Researcher: The target is a CSD domain-containing protein from a Candidatus Aminicenantes bacterium, possibly just one domain of it: MRGMVKFFNVKKGYGFIDREDKQGDIFFHVTDVLESRHLEQNDKVEFEMGEGKNGKKKAVRIRRVK

The starting binder is a nanobody: QVQLVESGGGLVQAGGSLRLSCAASGFTSKYYEMGWYRQAPGKEREFVAAIISGYDDTYYADSVKGRFTISRDNAKNTVYLQMNSLKPEDTAVYYCAVEIIDLGGRGTSYIYWGQGTQVTVSS

How does it sit?

Modeller: Structures and binding outcomes here are all computed, not measured. Numbering runs sequentially along each chain, without an antibody scheme.

The nanobody covers aromatic side chains on the target's strands. In CDR1, Y31 lies against target F16, while E33 forms a salt bridge with target K12 and a hydrogen bond with target Y14. In CDR2, I52, Y55, D57 and Y59 spread across target Y14, F16, F27 and H29. In CDR3, I101, L103 and S109 gather around target F7. Binder F47, A50 and Y59 also flank K12, which projects from a target loop.

Researcher: What happens with I101V and R106F in CDR3?

Modeller: I101 rests on target F7 and Y14, and the backbone of R106 hydrogen-bonds to target Q41. The candidate is a poorer predicted binder than the start. It has no reliable pose, so a loss of packing from the shorter valine is only a guess, and either swap could be responsible.

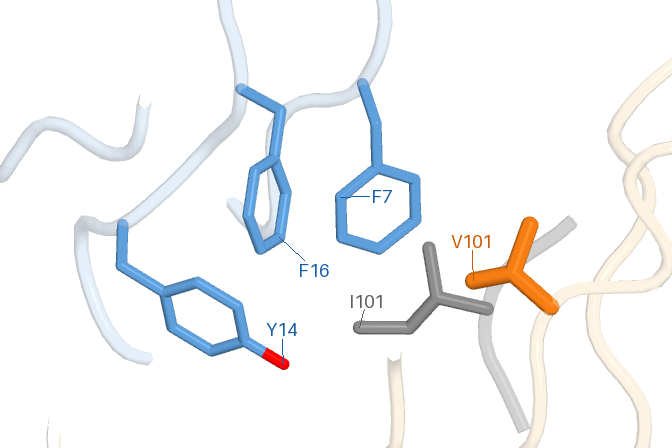
I101V laid onto the earlier design's pose near target F7, Y14 and F16, with the old side chain gray, the new one orange and target residues blue. In every panel, a dashed line is a polar contact in that particular model; the text counts only contacts that most of the models share.

Researcher: And Y55Q with D56N in CDR2?

Modeller: Y55 contacts target F16, F27 and K56, and D56 hydrogen-bonds to target N54. The pair is predicted to be tolerated, with no gain, so the start remains the current lead. Q55 still meets target F27 and hydrogen-bonds to the backbone of target K53 and K57, while N56 only grazes target N54. The new bonds may offset the lost ring packing.

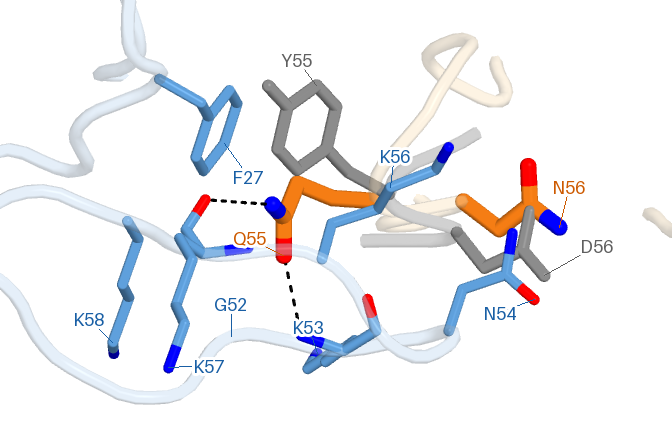
Y55Q and D56N with target F27, K53, N54, K56 and K57.

Researcher: What about Y31W in CDR1?

Modeller: Y31 leans on target F16. Predicted binding is about the same. Tryptophan meets that same residue, so its larger ring apparently finds nothing extra to cover.

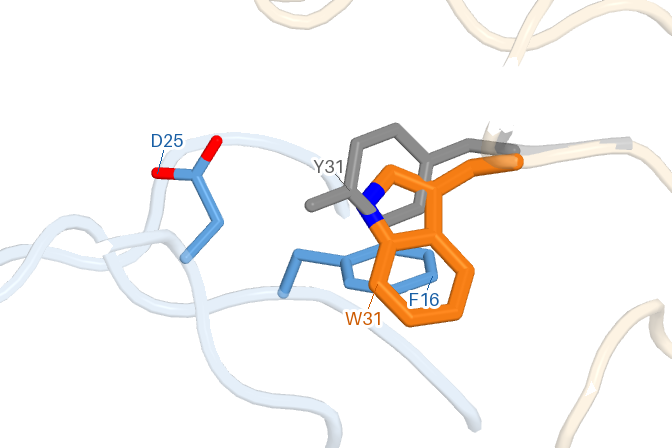
Y31W beside target F16 and D25.

Researcher: How does I101F with R106G fare?

Modeller: These replace the isoleucine on target F7 and Y14 and the arginine whose backbone bonds to target Q41. Together they are predicted to impair binding. No dependable pose emerges. Phenylalanine might crowd the target's rings, or glycine might loosen CDR3.

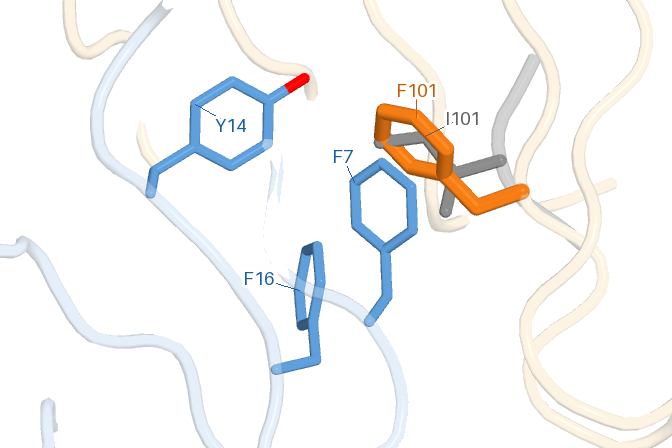
I101F with target F7, Y14 and F16.

Researcher: And I52F with D56G?

Modeller: In CDR2, I52 sits against target Y14, and D56 bonds to target N54. This candidate is less likely to bind, by the model. Its placement is too uncertain to give contacts, though extra bulk at 52 and extra flexibility at 56 are both possible causes.

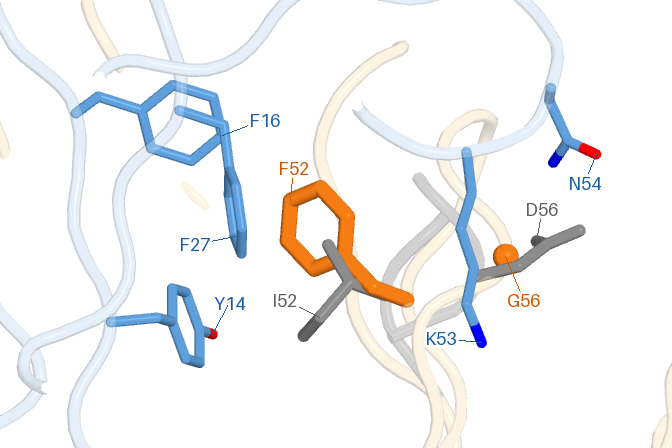
I52F and D56G with target Y14, F16, F27 and N54.

Researcher: What do K30S and S53G do?

Modeller: Neither K30 in CDR1 nor S53 in CDR2 touches the target consistently. The swaps are computed to be neutral and are not kept. The new residues make no lasting contact either. Target Y14 gains packing from binder E33 and loses it from I101, perhaps an even trade.

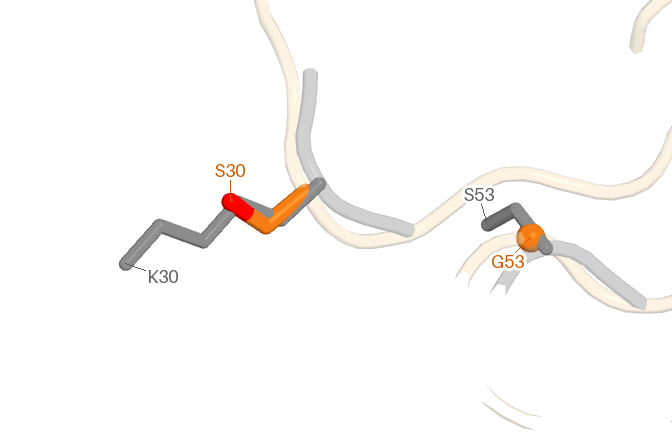
K30S and S53G, with no target residue close enough to draw.

Researcher: What about Y59F in CDR2?

Modeller: Y59 lies against target K12, Y14 and H29. Removing its hydroxyl is predicted to improve binding, and this becomes the current lead. F59 keeps those partners, and framework Y37 gains a hydrogen bond to target K12. The ring probably does the useful packing, while the hydroxyl may have been costly to shield from water.

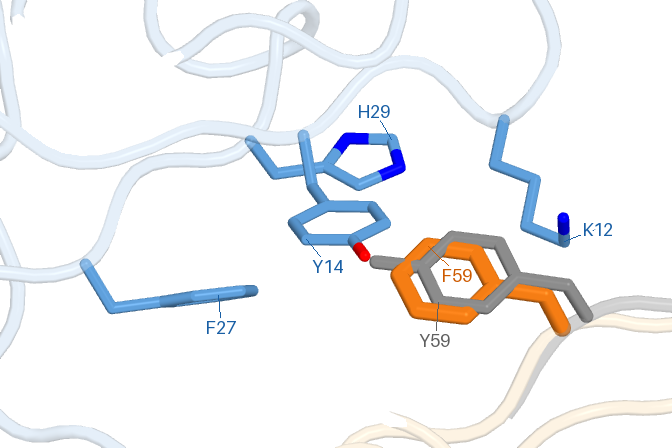
Y59F among target K12, Y14, F27 and H29.

Researcher: And F59L on that lead?

Modeller: F59 spans target K12, Y14 and H29. Leucine is computed to be unfavorable, so phenylalanine stays. L59 reaches only target Y14, and binder A50 loses target K12, although CDR2 gains contacts elsewhere. A broad, flat ring seems to fill this site better than a branched chain.

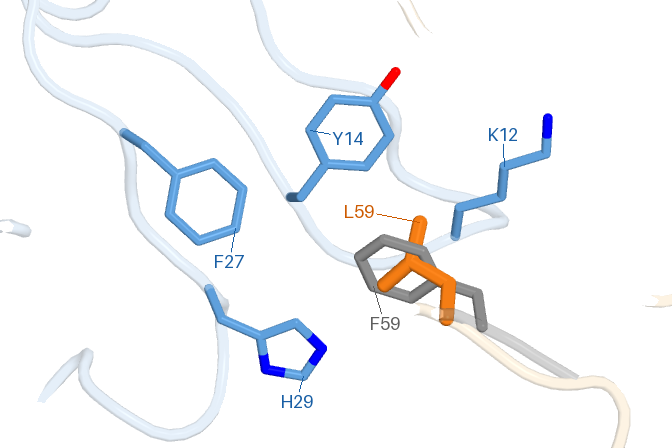
F59L among target K12, Y14, F27 and H29.

Researcher: How about I52L in CDR2 with G105S in CDR3?

Modeller: In the current lead, I52 contacts target Y14 and F27, and G105 brushes target K6. The pair is predicted to be advantageous, and both swaps carry forward. Their own partners are unchanged, but binder E33 gains a hydrogen bond to target N9, E99 a salt bridge to target K12, and G104 a backbone hydrogen bond to target K6. The loops may settle differently, though neither swap can be credited alone.

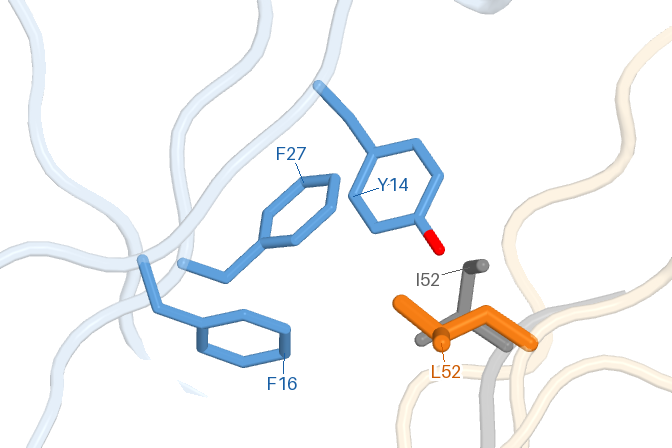
I52L beside target Y14, F16 and F27.

Researcher: What does D56G do by itself?

Modeller: D56 now only skims target N54. Glycine is predicted to be tolerated, without displacing the lead. It lightly touches target K53 and N54, and binder L103 gains a backbone hydrogen bond to target K6. This points to I52F as the trouble in the earlier pair, although the background differs.

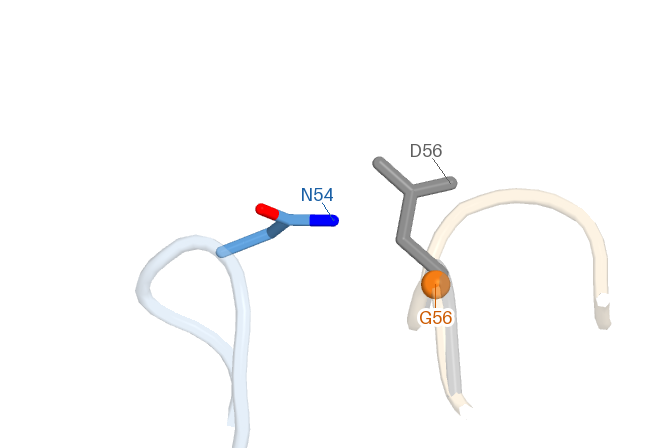
D56G near target N54.

Researcher: And L103K with G107T in CDR3?

Modeller: L103 nestles against target F7, F16 and D25, and the backbone of G107 bonds to target Q41. The candidate is a far poorer predicted binder. With no trustworthy pose, the reasons are speculative: lysine may bury a charge against aromatic rings, or threonine may obstruct a backbone shape that glycine allows.

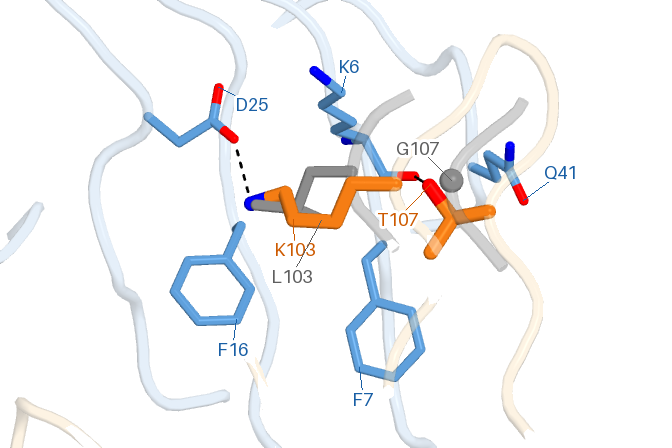
L103K and G107T with target K6, F7, F16, D25 and Q41.

Researcher: What about Y55D?

Modeller: This CDR2 tyrosine covers target F16, F27 and K56. The swap is predicted to be severely damaging. D55 keeps target K56 and bonds through its backbone to target N54, but leaves both phenylalanines. Despite gains elsewhere, the hydrogen bonds to target N9 from E33 and to target Q41 from R106 also go. Aspartate is probably too short and too charged for this patch, whereas neutral glutamine still reaches target F27.

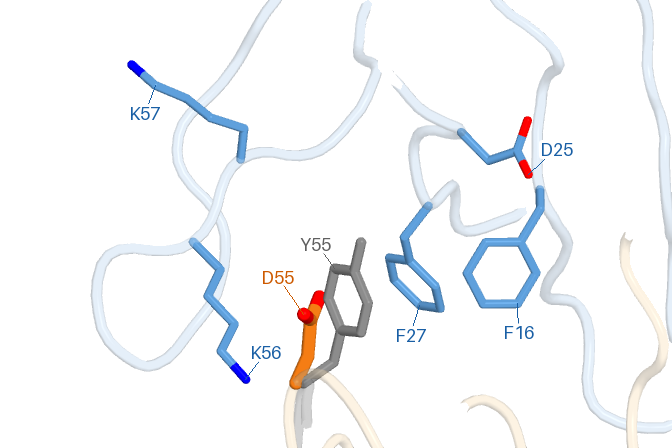
Y55D with target F16, D25, F27 and K56.

Researcher: How do D57E and F59G fare in CDR2?

Modeller: D57 rests on target F27, and F59 currently on target K12 and Y14. The pair is computed to be strongly unfavorable. E57 retains target F27 and adds target K53, but G59 makes no stable contact. Losing the ring is the likelier cause, given the F59L result.

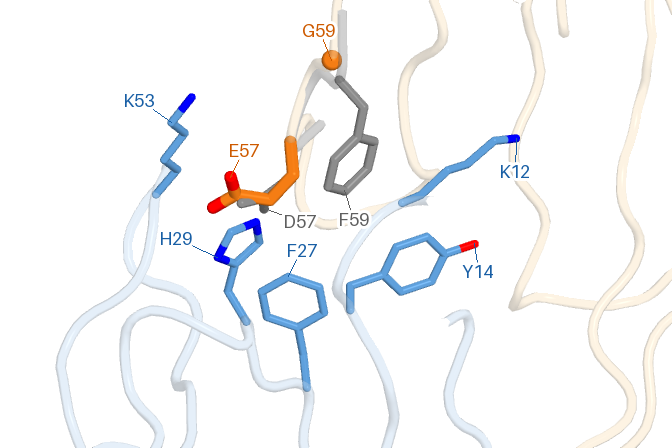
D57E and F59G with target K12, Y14, F27, H29 and K53.

Researcher: And proline, as D56P?

Modeller: D56 has just a glancing contact with target N54. Proline is predicted to impair binding. Yet it packs against target K53 and N54, and binder G54 gains a backbone hydrogen bond to target K56, so the contacts don't explain the result. Its rigid backbone may strain CDR2.

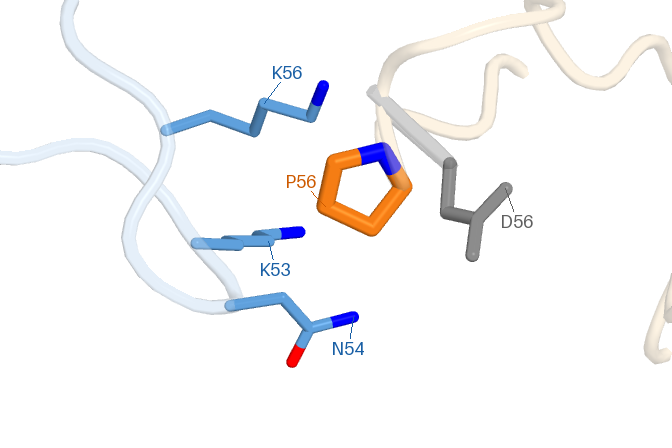
D56P near target K53, N54 and K56.

Researcher: What about I101F with S105G?

Modeller: I101 sits on target F7 and Y14, while S105 grazes target K6. This candidate is much less likely to bind, by the model, and cannot be placed reliably. Both candidates carrying F101 fare badly, which suggests crowding, but reverting position 105 could contribute.

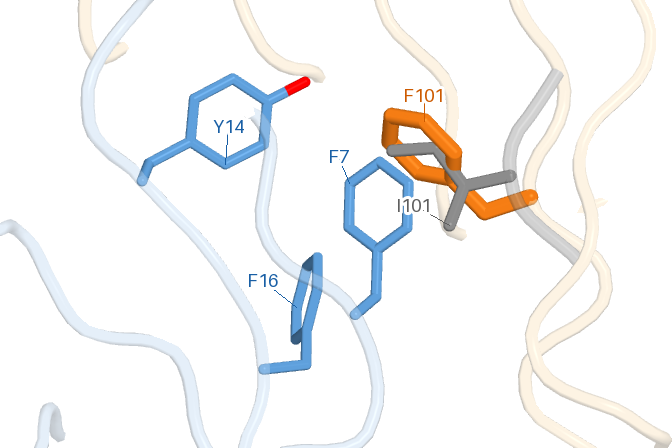
I101F near target F7, Y14 and F16.

Researcher: And Y31R with D56E?

Modeller: Y31 meets target F16, and D56 brushes target N54. Predicted binding is essentially unchanged, and the lead stands. R31 still lies on target F16 and E56 packs against target N54, while binder E33 loses its bond to target N9. Arginine's flat, charged end can stack on a ring, which may let it stand in for tyrosine.

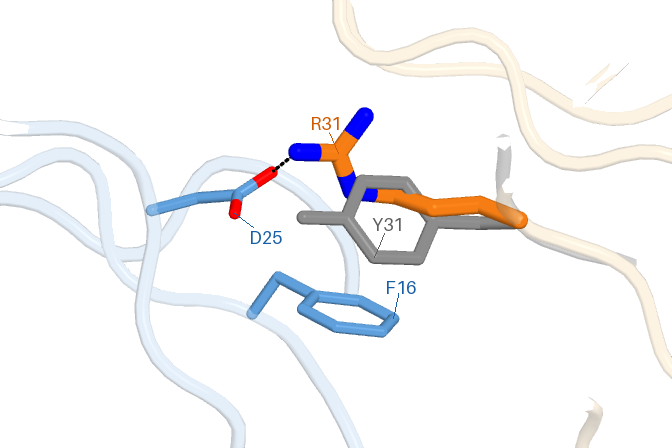
Y31R beside target F16 and D25.

Researcher: What comes of D56Y with F59I?

Modeller: D56 skims target N54, and F59 contacts target K12 and Y14. The combination is predicted to be very damaging. Y56 rests on target N54, but I59 keeps only target Y14, and binder E33 loses target N9. The resemblance to leucine implicates the missing ring at 59, without clearing Y56.

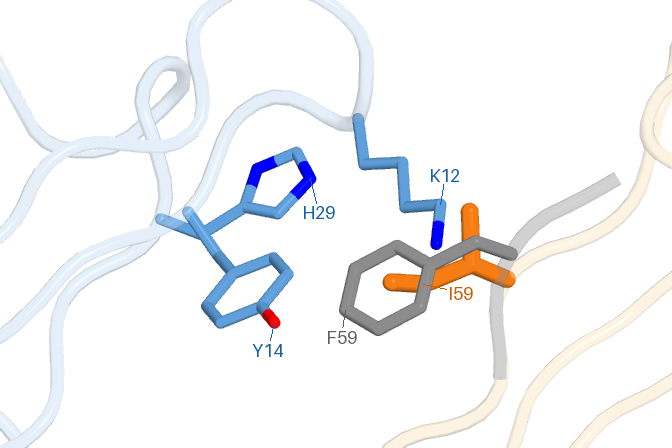
F59I with target K12, Y14 and H29.

Researcher: How about E33D in CDR1 with I100L in CDR3?

Modeller: E33 hydrogen-bonds to target N9 and Y14, packs against target K12 and Y14, and forms a salt bridge with that lysine. I100 has no regular partner on the target. The candidate is a better predicted binder and becomes the current lead. D33 keeps the salt bridge and the bond to target Y14, giving up target N9, while L100 still has no consistent contact. Binder Y37 now packs against target K12, and F59 adds target F27 and H29. The shorter acid may let its neighbors draw closer, though L100 could act indirectly.

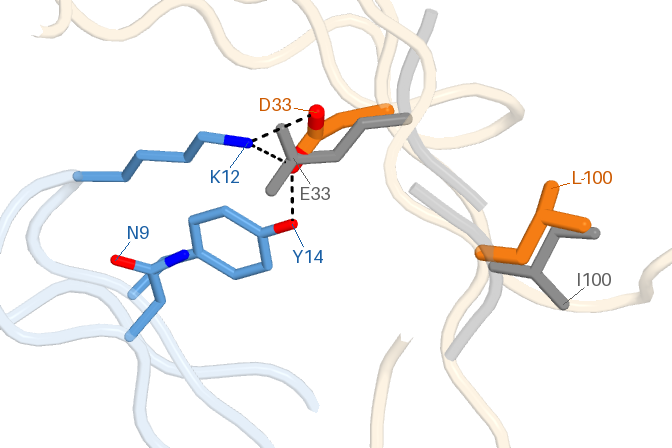
E33D and I100L with target N9, K12 and Y14.

Researcher: And G54D in CDR2?

Modeller: The backbone of G54 hydrogen-bonds to target N54. The swap is predicted to be tolerated but brings no gain, and is not kept. The bond survives, presumably because it needs no particular side chain, and binder D56 gains packing against target N54.

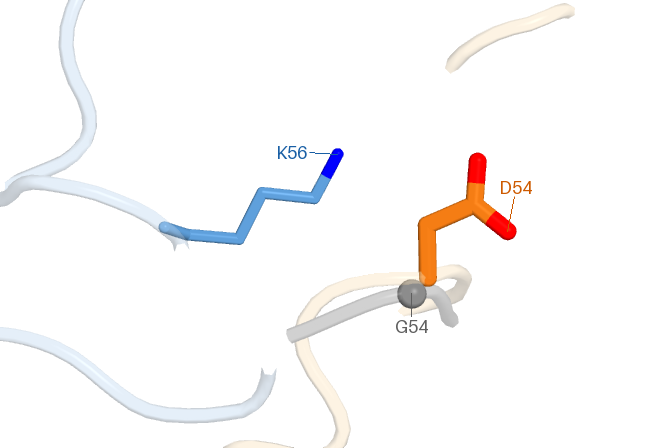
G54D near target K56.

Researcher: Which design is best overall?

Modeller: The one carrying E33D, I52L, Y59F, I100L and G105S: QVQLVESGGGLVQAGGSLRLSCAASGFTSKYYDMGWYRQAPGKEREFVAAILSGYDDTFYADSVKGRFTISRDNAKNTVYLQMNSLKPEDTAVYYCAVELIDLGSRGTSYIYWGQGTQVTVSS

It is a far better predicted binder than the start, with moderate confidence in its modelled interface.

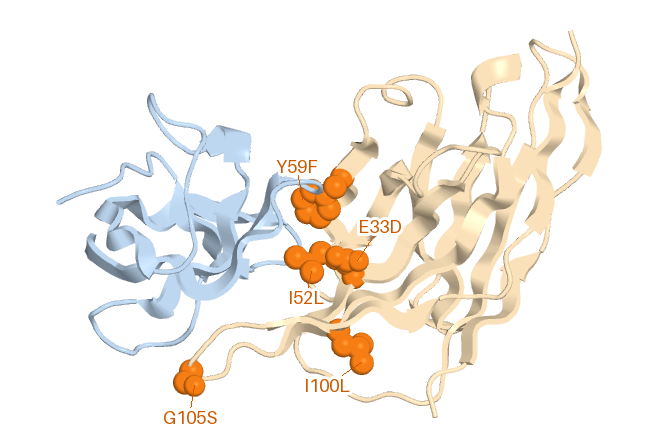
The whole final complex, with the target pale blue, the binder pale orange and side chains that differ from the start as orange spheres.

Researcher: So what does this target want from a binder?

Modeller: The predictions favor well-fitted hydrophobic cover for target F7, Y14, F16 and F27. The clearest preference is phenylalanine at binder 59. Tyrosine suits 55, though glutamine is tolerated alongside D56N. Aliphatic L52, I101 and L103 complete the cover, but the evidence for them comes from paired swaps.

They also favor enclosing target K12 with acids at binder 33 and 99 and packing from Y37, F47, A50 and F59. Aspartate at 33 comes out ahead of glutamate, at least together with L100. Backbone hydrogen bonds from binder 54, 106 and 107 reach the target's loops at N54 and Q41.

Binder positions 31, 54 and 56 accept some variety without predicted benefit. The predictions argue against aspartate at 55, proline at 56 and losing the ring at 59 and, less certainly, against phenylalanine at 52 or 101 and lysine at 103.